Minibinder variants against a TonB C-terminal domain-containing protein

The target was a TonB C-terminal domain-containing protein from Alphaproteobacteria.

Target sequence: MLHLIAMAAAAVSSASTIQAAPAPALTRVEWVATPTGQDIANVYPPTAVAAGKSGAVLLDCKVATEGSLEACQVEIEDPVGLEFGLAALELAPLFKMAAKAPDGSDVAGRTIRIPIMFQIVTTGD

Starting binder sequence: MSKVERAVEEQRRLLPFFERLMDEEEVEEFLEKAYEALSEFLEKAGGREAAELFILEVGGREYPLAVIELR

Predicted structure:
């Protein structure tokens, strides 16, 4: 017999072509793990470092049941051509959020748009 | 112009990229918070190579700001 039900898990992707209204994307979460300074130094694009350039990336990610990010895609990166999108994707696994957002809602299975700013500062030389 | 002021000016040029996420008031709030974070970062780094992540909260959204200082 079905089970299903509990499979609803499978059903989350259920056969129906339904457009069940997805929960709104998260805008505020509680981060319980974030990249370290060394992680940032490791991923800052070498071409952007050589050019002395800062950048911005907007990631679009799904949230796994344990609060980590998955299936991240680069929605926007600026400037293009300096690999800021790849850098942001390398940072994404290092973020983890609490199971509930500050508004009390569950985070798992929702999406989040993460605007990451990369800023380089040189000491004058 | 100070290093912090140059960095904030650079961010101001990048923020139109996020215009769909912020209105004008939120942009200015972001820049004020970024100025404070960058000032603190540079004081702490003392002119040495350093890197740090800040989380800036603006308008109910959080903005990771990944900062690196190179010699």
């Amino acid at each position: 017999m079905l089970h299903l039900i509990a499979m609803a898990a499978a059903a989350v992707s259920s056969a129906s072509t339904i457009q069940a209204a997805p929960a709104p994307a998260l805008t505020r979460v509680e981060w319980v793990a974030t990249p370290t300074g060394q992680d940032i130094a490791n991923v800052y694009p070498p071409t952007a470092v050589a050019a002395g350039k800062s950048g911005a990336v907007l990631l679009d990610c799904k949230v796994a049941t344990e609060g980590s990010l998955e299936a991240c895609q680069v929605e926007i990166e600026d400037p293009v051509g300096l690999e800021f999108g790849l850098a942001a994707l390398e940072l994404a696994p290092l973020f983890k959020m609490a199971a509930k957002a500050p508004d009390g809602s569950d985070v798992a299975g929702r999406t989040i748009r993460i605007p990451i700013m990369f800023q380089i500062v040189t000491t004058g030389d | 112009m100070s290093k912090v002021e140059r960095a904030v000016e650079e961010q101001r040029r990048l923020l139109p990229f996020f215009e769909r996420l912020m209105d004008e008031e939120e942009v200015e709030e972001f820049l004020e918070k970024a100025y404070e974070a960058l000032s603190e970062f540079l004081e702490k780094a003392g002119g040495r190579e350093a890197a740090e992540l800040f989380i800036l909260e603006v308008g109910g959204r959080e903005y990771p700001l990944a900062v690196i200082e190179l010699r």

All structures and effects on binding described here were computed predictions, and none was measured.

The first mutant, A7H/A66H, was predicted to bind about as well as the starting sequence, which remained the working design. In the binder's second strand, Ala66 had touched target Ile40 and formed backbone hydrogen bonds with Met117 and Gln119. His66 kept these and also reached target Pro35, Leu91, Phe95 and Ile116. In the first helix, position 7 shifted from target Gln119 to Val121, and binder Glu10 lost its hydrogen bonds to target Ser54, so gains and losses may have cancelled.

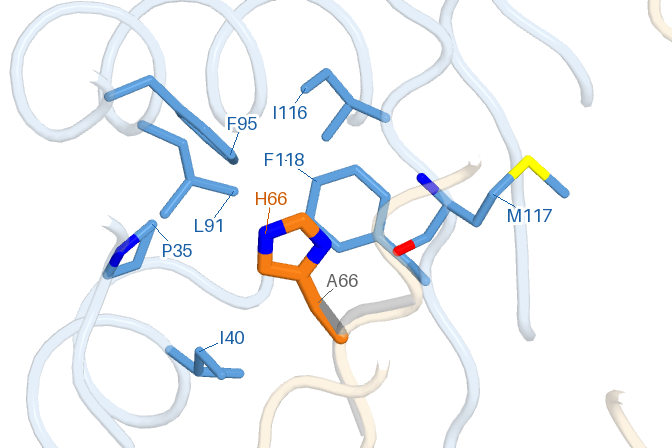
A66H, with the old side chain in gray, the new one in orange and target residues, including Ile40, Leu91 and Phe95, in blue. The close-ups each come from a single predicted structure, whose polar contacts are dashed; the text counts only contacts that most of the models share.

A51Y/A66Q left predicted binding essentially unchanged. In the binder's first strand, Tyr51 stayed against target Gly37 but exchanged Ile40 for Ala41. Binder Gln66 preserved the backbone pairing and added a contact with target Leu91. Both larger side chains seemed to fit, with no net benefit.

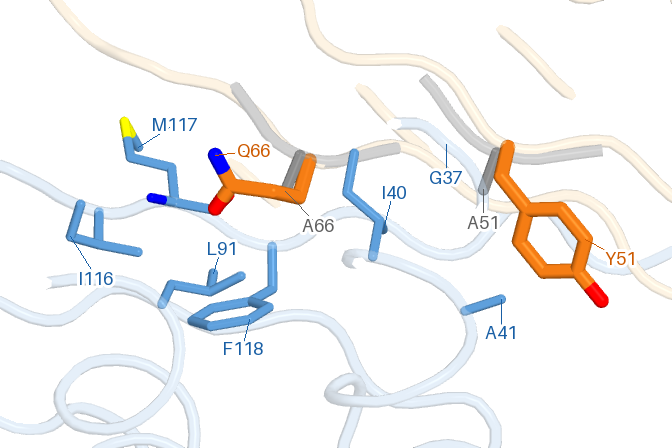
A66Q and A51Y near target Gly37, Ile40, Ala41 and Leu91.

A66E/V67F was predicted to diminish binding severely. No reliable bound arrangement emerged, so the new contacts could not be read. Binder Ala66 had rested against target Ile40, while its neighbor Val67 had only grazed the target. Placing a charge in the nonpolar surroundings of position 66 may have been costly, but the bulky phenylalanine could also have been responsible.

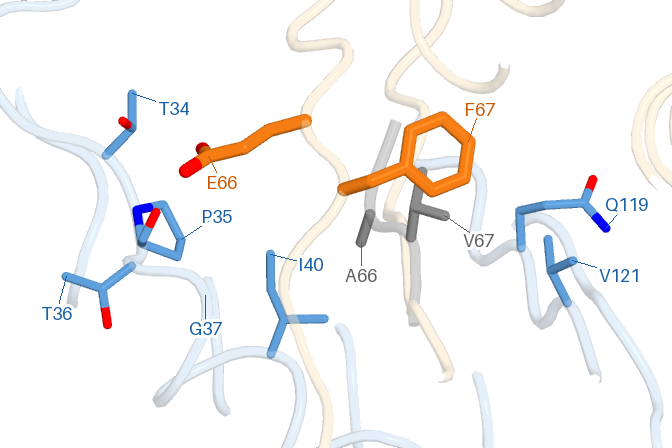
A66E and V67F laid onto the earlier design's pose, with target Pro35, Ile40, Gln119 and Val121.

With L21Q, predicted binding held steady. Leu21, in the binder's first helix, had lain against target Leu58 and Pro115, whereas glutamine made no lasting contact. Binder Phe18 picked up target Leu58, which may have compensated.

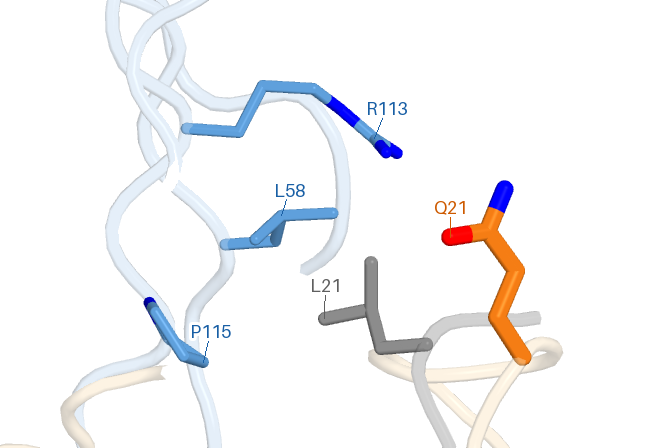
L21Q beside target Leu58, Arg113 and Pro115.

L65A made no appreciable difference to predicted binding. Alanine at this second-strand position still touched target Met117, as leucine had, suggesting that the rest of the leucine side chain contributed little.

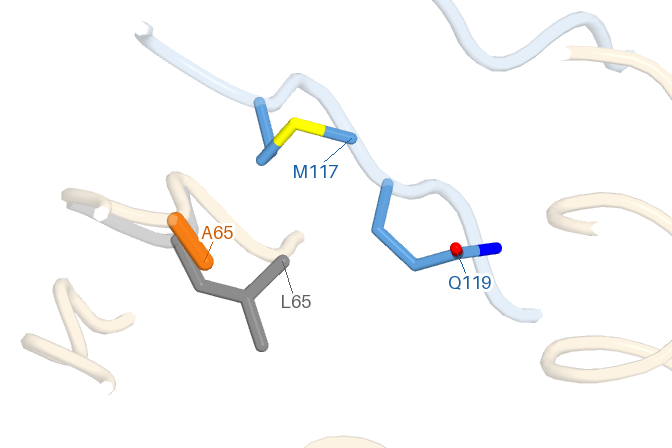
L65A with target Met117 and Gln119.

E10R was predicted to be neutral for binding. Binder Glu10 had hydrogen-bonded to target Gln119 and to both the side chain and backbone of Ser54. Arginine gave up these bonds and only brushed target Gly52, Ile120 and Thr122. The glutamate therefore appeared dispensable in this background, perhaps helped by a new bond from the backbone of binder Ala7 to target Gln119.

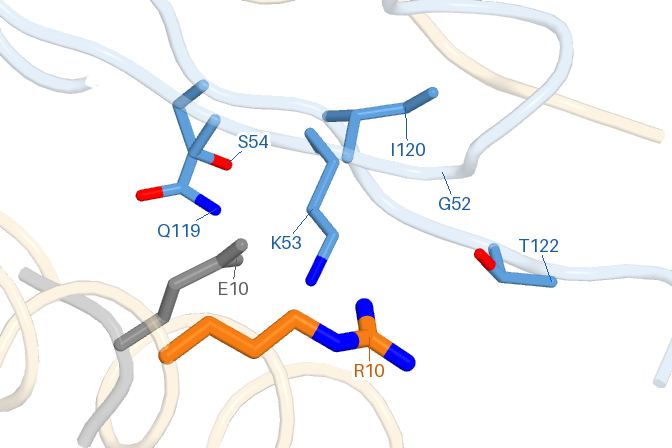
E10R near target Gly52, Ser54, Gln119 and Thr122.

For L14I/L53R, the prediction was sharply diminished binding. Leu14, in the binder's first helix, had spanned target Ser54, Gly55, Asp78 and Met117. Isoleucine, which branches closer to the backbone, gained Ala56 but no longer reached Ser54 or Met117. In the first strand, binder Leu53 had sat against target Thr34, Ile40 and Phe95. Arginine kept Ile40 and hydrogen-bonded to Thr34 and the Pro35 backbone, but left Phe95. Either the altered fit at 14 or a charge in the largely nonpolar site at 53 could have caused the drop, and the pair did not separate them.

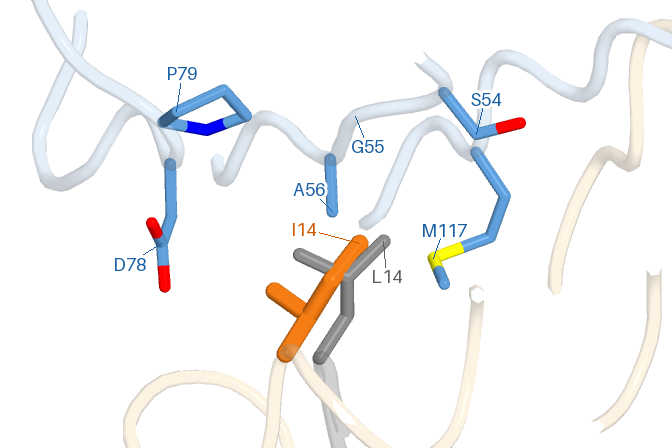
L14I with target Ser54, Gly55, Ala56, Asp78 and Met117.

A51S neither boosted nor diminished predicted binding. Binder Ser51 retained alanine's contacts with target Gly37 and Ile40, added Ala41 and hydrogen-bonded to the Gly37 backbone. A small hydroxyl fitted against this target helix, although its bond may only have repaid the cost of leaving water.

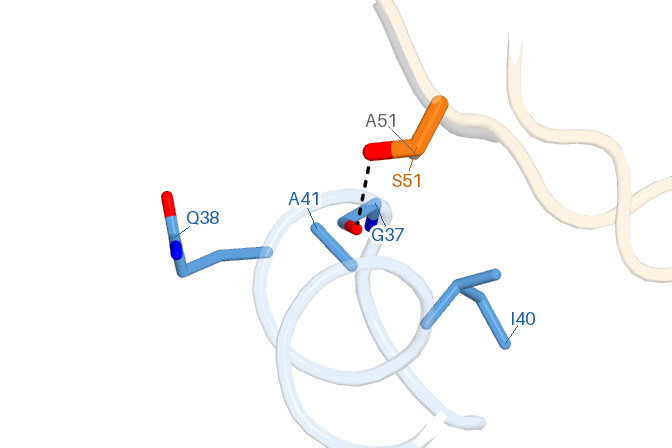
A51S beside target Gly37, Ile40 and Ala41.

L42G/E62F came out level with the working design in predicted binding. Glycine in the binder's second helix removed the contact of Leu42 with target Val121, but neighboring binder Phe41 took it up. In the second strand, Phe62 lay against target Arg28 and could not make the hydrogen bond that Glu62 had formed with Trp31. Each lost contact thus had a replacement, which may explain the even result.

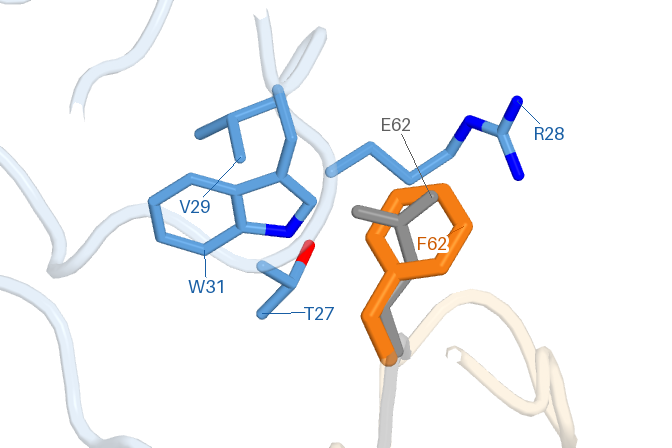
E62F near target Arg28, Val29 and Trp31.

Y63L had little effect on predicted binding. Tyr63, in the binder's second strand, had rested on target Pro115, and leucine did the same. A nonpolar side chain apparently sufficed there, without the aromatic ring or its hydroxyl.

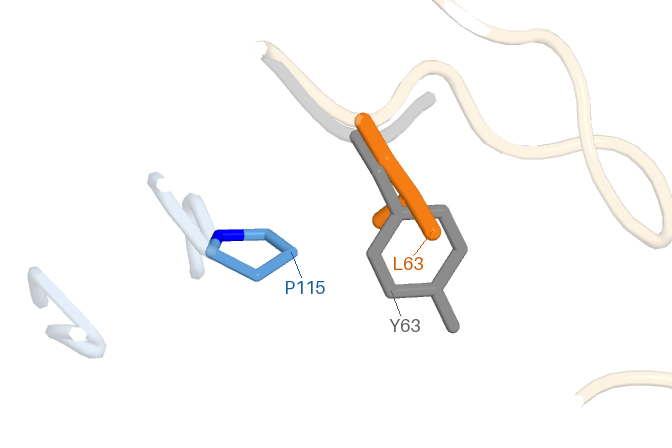
Y63L with target Pro115.

E62Q was predicted to boost binding and became the working design. Binder Gln62 kept glutamate's hydrogen bond to target Trp31, lay against Arg28 and added a hydrogen bond to the backbone of Val29. An amide can donate as well as accept hydrogen bonds, whereas a carboxylate only accepts, and this probably suited the target loop. Phenylalanine had also reached Arg28 without a gain, albeit in a double mutant, which pointed to the hydrogen bonding as the useful feature.

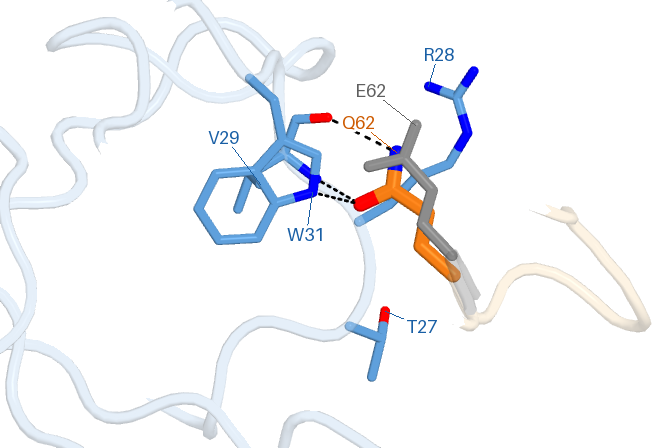
E62Q with target Thr27, Arg28, Val29 and Trp31.

On the new working design, A66L left predicted binding where it was. Binder Leu66 preserved alanine's backbone bonds to target Met117 and Gln119 and its contact with Ile40, and also touched Ile116 and Phe118. As in the mutants carrying histidine or glutamine there, the site had room for a larger uncharged side chain, but filling it brought no evident advantage.

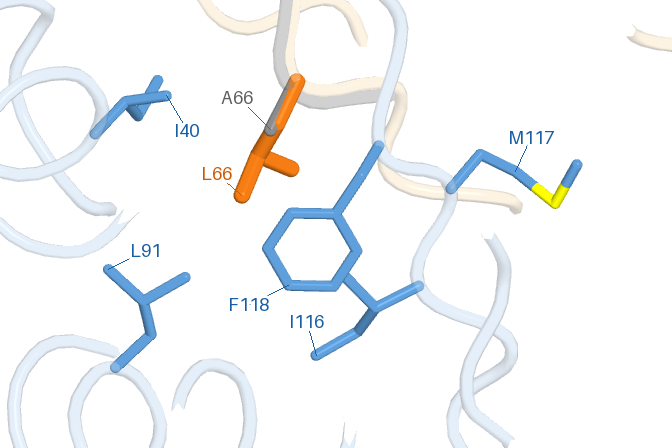
A66L among target Ile40, Leu91, Ile116 and Phe118.

F17V/L70R was predicted to boost binding greatly, and both substitutions were carried forward with E62Q. Near the end of the binder's second strand, Leu70 had touched target Ile120 and paired through its backbone with Val121 and Thr123. Arg70 kept all of this, lay against target Val49 and hydrogen-bonded to the backbones of Val49 and Ala50. These lie at the end of a target helix, where exposed carbonyl oxygens are natural partners for arginine. In the binder's first helix, Val17 kept phenylalanine's contacts with target Ala56 and Ile76 and gained Asp78, but lost Val57, Leu58, Pro115 and Met117. Binder Glu10 and Leu14 regained target Gln119 and Ser54, respectively, so the smaller residue may have let the helix settle. The arginine offered the more obvious explanation, but neither substitution was tested alone.

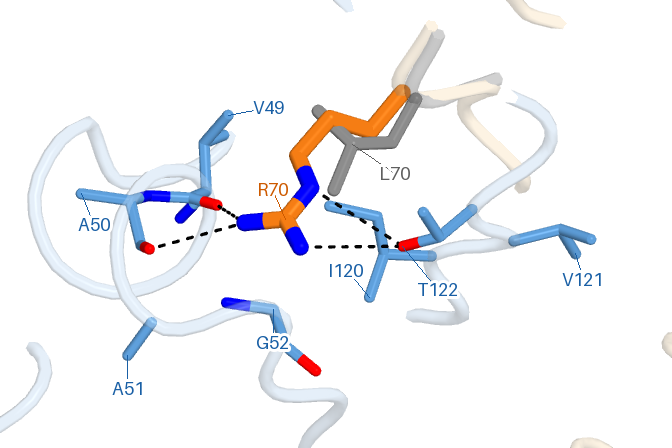
L70R with target Val49, Ala50, Ile120 and Val121.

E10L/R71E diminished predicted binding and was not kept. Binder Leu10 could not make glutamate's hydrogen bonds to target Ser54 and Gln119, and found no stable contact in their place. The binder's last residue only skimmed target Thr123 and Gly124, whether arginine or glutamate, though its neighbor Arg70 no longer rested on target Val49. The lost bonds may have mattered, but E10R had shed them harmlessly earlier, so the charge reversal at 71 also remained a possible cause.

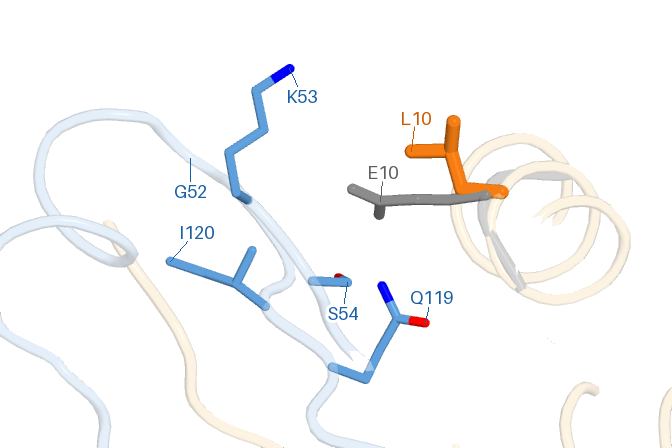
E10L near target Lys53, Ser54 and Gln119.

Predicted binding was indifferent to K3L. At the start of the binder's first helix, Lys3 had touched target Thr122 and Thr123, and leucine touched Val121 and Thr123. One modest contact seemed to serve as well as another, with no need for the positive charge.

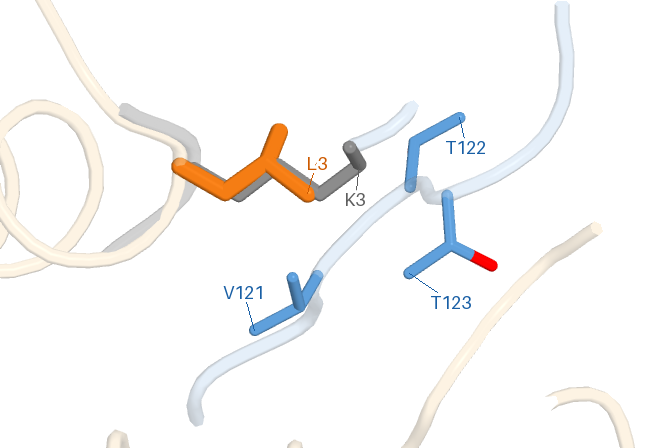
K3L beside target Val121, Thr122 and Thr123.

E10R/L53V was predicted to diminish binding. Binder Arg10 again forfeited the hydrogen bonds to target Ser54 and Gln119, making only glancing contact with Gln119 and Ile120. Binder Val53 kept leucine's contact with target Ile40 but traded Thr34 for Pro35. Because E10R alone had been neutral, the shorter side chain at 53 was a plausible cause, although Glu10 may have become more important in this later background.

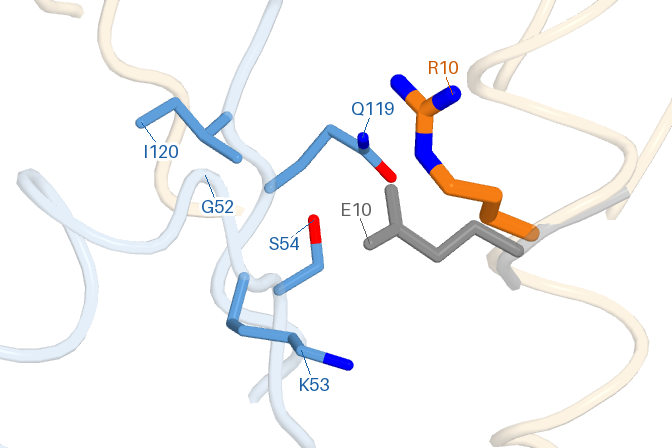
E10R with target Ser54, Gln119 and Ile120.

R20D/E69T gave a predicted boost in binding, and both substitutions joined the working design. Arg20, in the binder's first helix, had made no persistent contact, but in the preceding two mutants it had come close to the like charge of target Arg113. Asp20 only grazed Arg113, yet may have turned a repulsion into a mild attraction. In the second strand, binder Thr69 stayed against target Thr123 without glutamate's hydrogen bond to it, while the backbone of binder Arg70 gained a bond to that residue. Either substitution could have supplied the benefit.

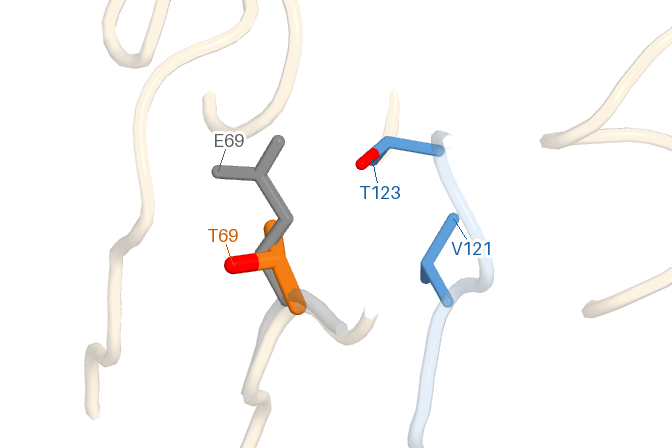
E69T beside target Val121 and Thr123.

With L65W, predicted binding diminished. Binder Trp65 kept leucine's contact with target Met117 and extended to Gln119. Meanwhile binder Ala7 lost target Gln119, and binder Phe18 moved from target Ile116 toward Val57, Leu58 and Met117. Since alanine had been tolerated at 65, the likely problem was excess bulk, with the large ring perhaps crowding the binder's first helix.

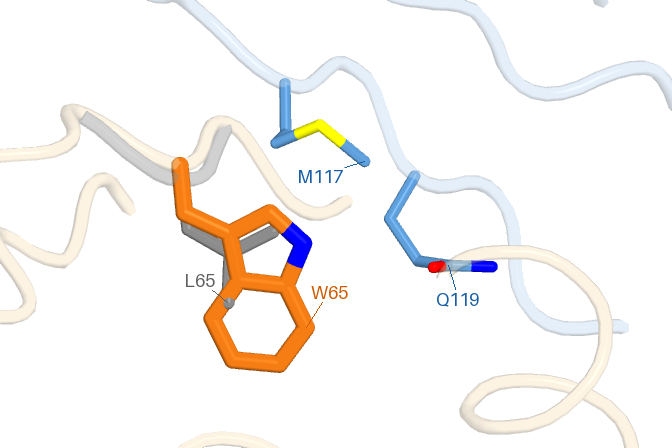
L65W with target Met117 and Gln119.

A7L/Q62E produced no clear change in predicted binding, and the working design stood. Binder Leu7 kept alanine's contact with target Gln119 and added Val121. Binder Glu62 retained the hydrogen bond to target Trp31 but lost glutamine's contacts with Arg28 and the Val29 backbone. The leucine may have offset the reversal of E62Q, or Gln62 may have mattered less by this stage.

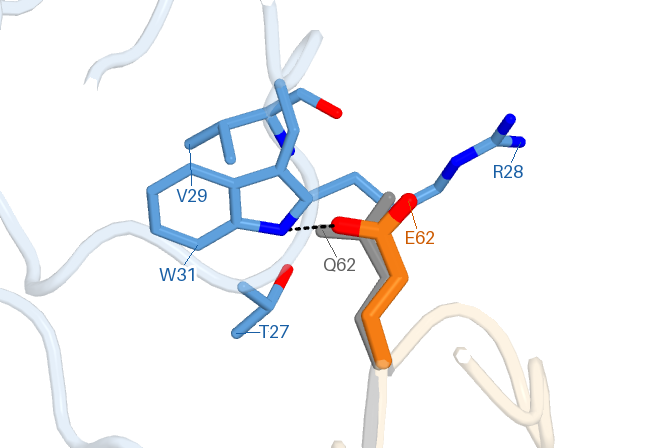
Q62E near target Arg28, Val29 and Trp31.

The best design overall carried F17V/R20D/E62Q/E69T/L70R. It was predicted to bind far better than the starting sequence, and its interface was modelled with confidence.

Final binder sequence: MSKVERAVEEQRRLLPVFEDLMDEEEVEEFLEKAYEALSEFLEKAGGREAAELFILEVGGRQYPLAVITRR

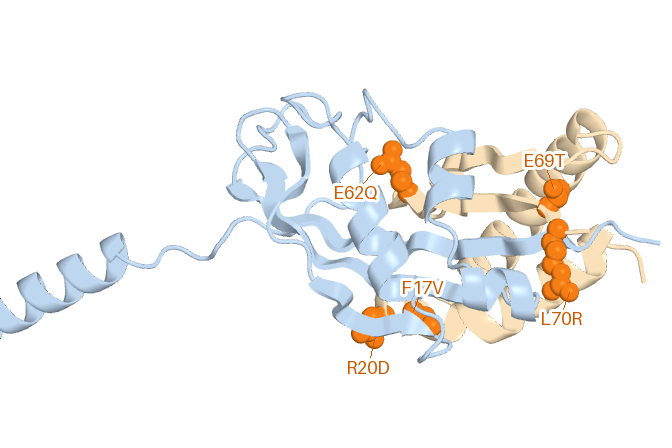
The whole final complex, with the target in pale blue, the binder in pale orange and the side chains that differ from the start as orange spheres.

Taken together, the predictions favored a binder whose second strand paired with the target from Met117 to Thr123, through the backbones of binder Pro64, Ala66, Ile68 and Arg70. Nonpolar side chains flanked this pairing, with binder Leu14 and Phe18 on one side, near target Gly55, Ala56, Pro115 and Met117, and binder Leu53, Pro64 and Ile68 on the other, near target Ile40, Tyr44 and Phe95. At the ends of the strand they favored side chains that donate hydrogen bonds to the target backbone: glutamine at 62 for Val29, and arginine at 70 for Val49 and Ala50. The arginine was favored jointly with a smaller nonpolar residue at 17, and an acidic residue at 20, near target Arg113, jointly with threonine at 69.

Binder positions 3, 7, 21, 42, 51 and 63 tolerated the substitutions tried, and 66 accepted larger uncharged residues. The predictions argued against a bulky ring at 65 and, most strongly, against the pairs A66E/V67F and L14I/L53R, each of which put a charge beside target Ile40. They also leaned toward keeping leucine at 53 and a glutamate at 10 to bond with target Ser54 and Gln119, although the losses at those positions were seen only in double mutants.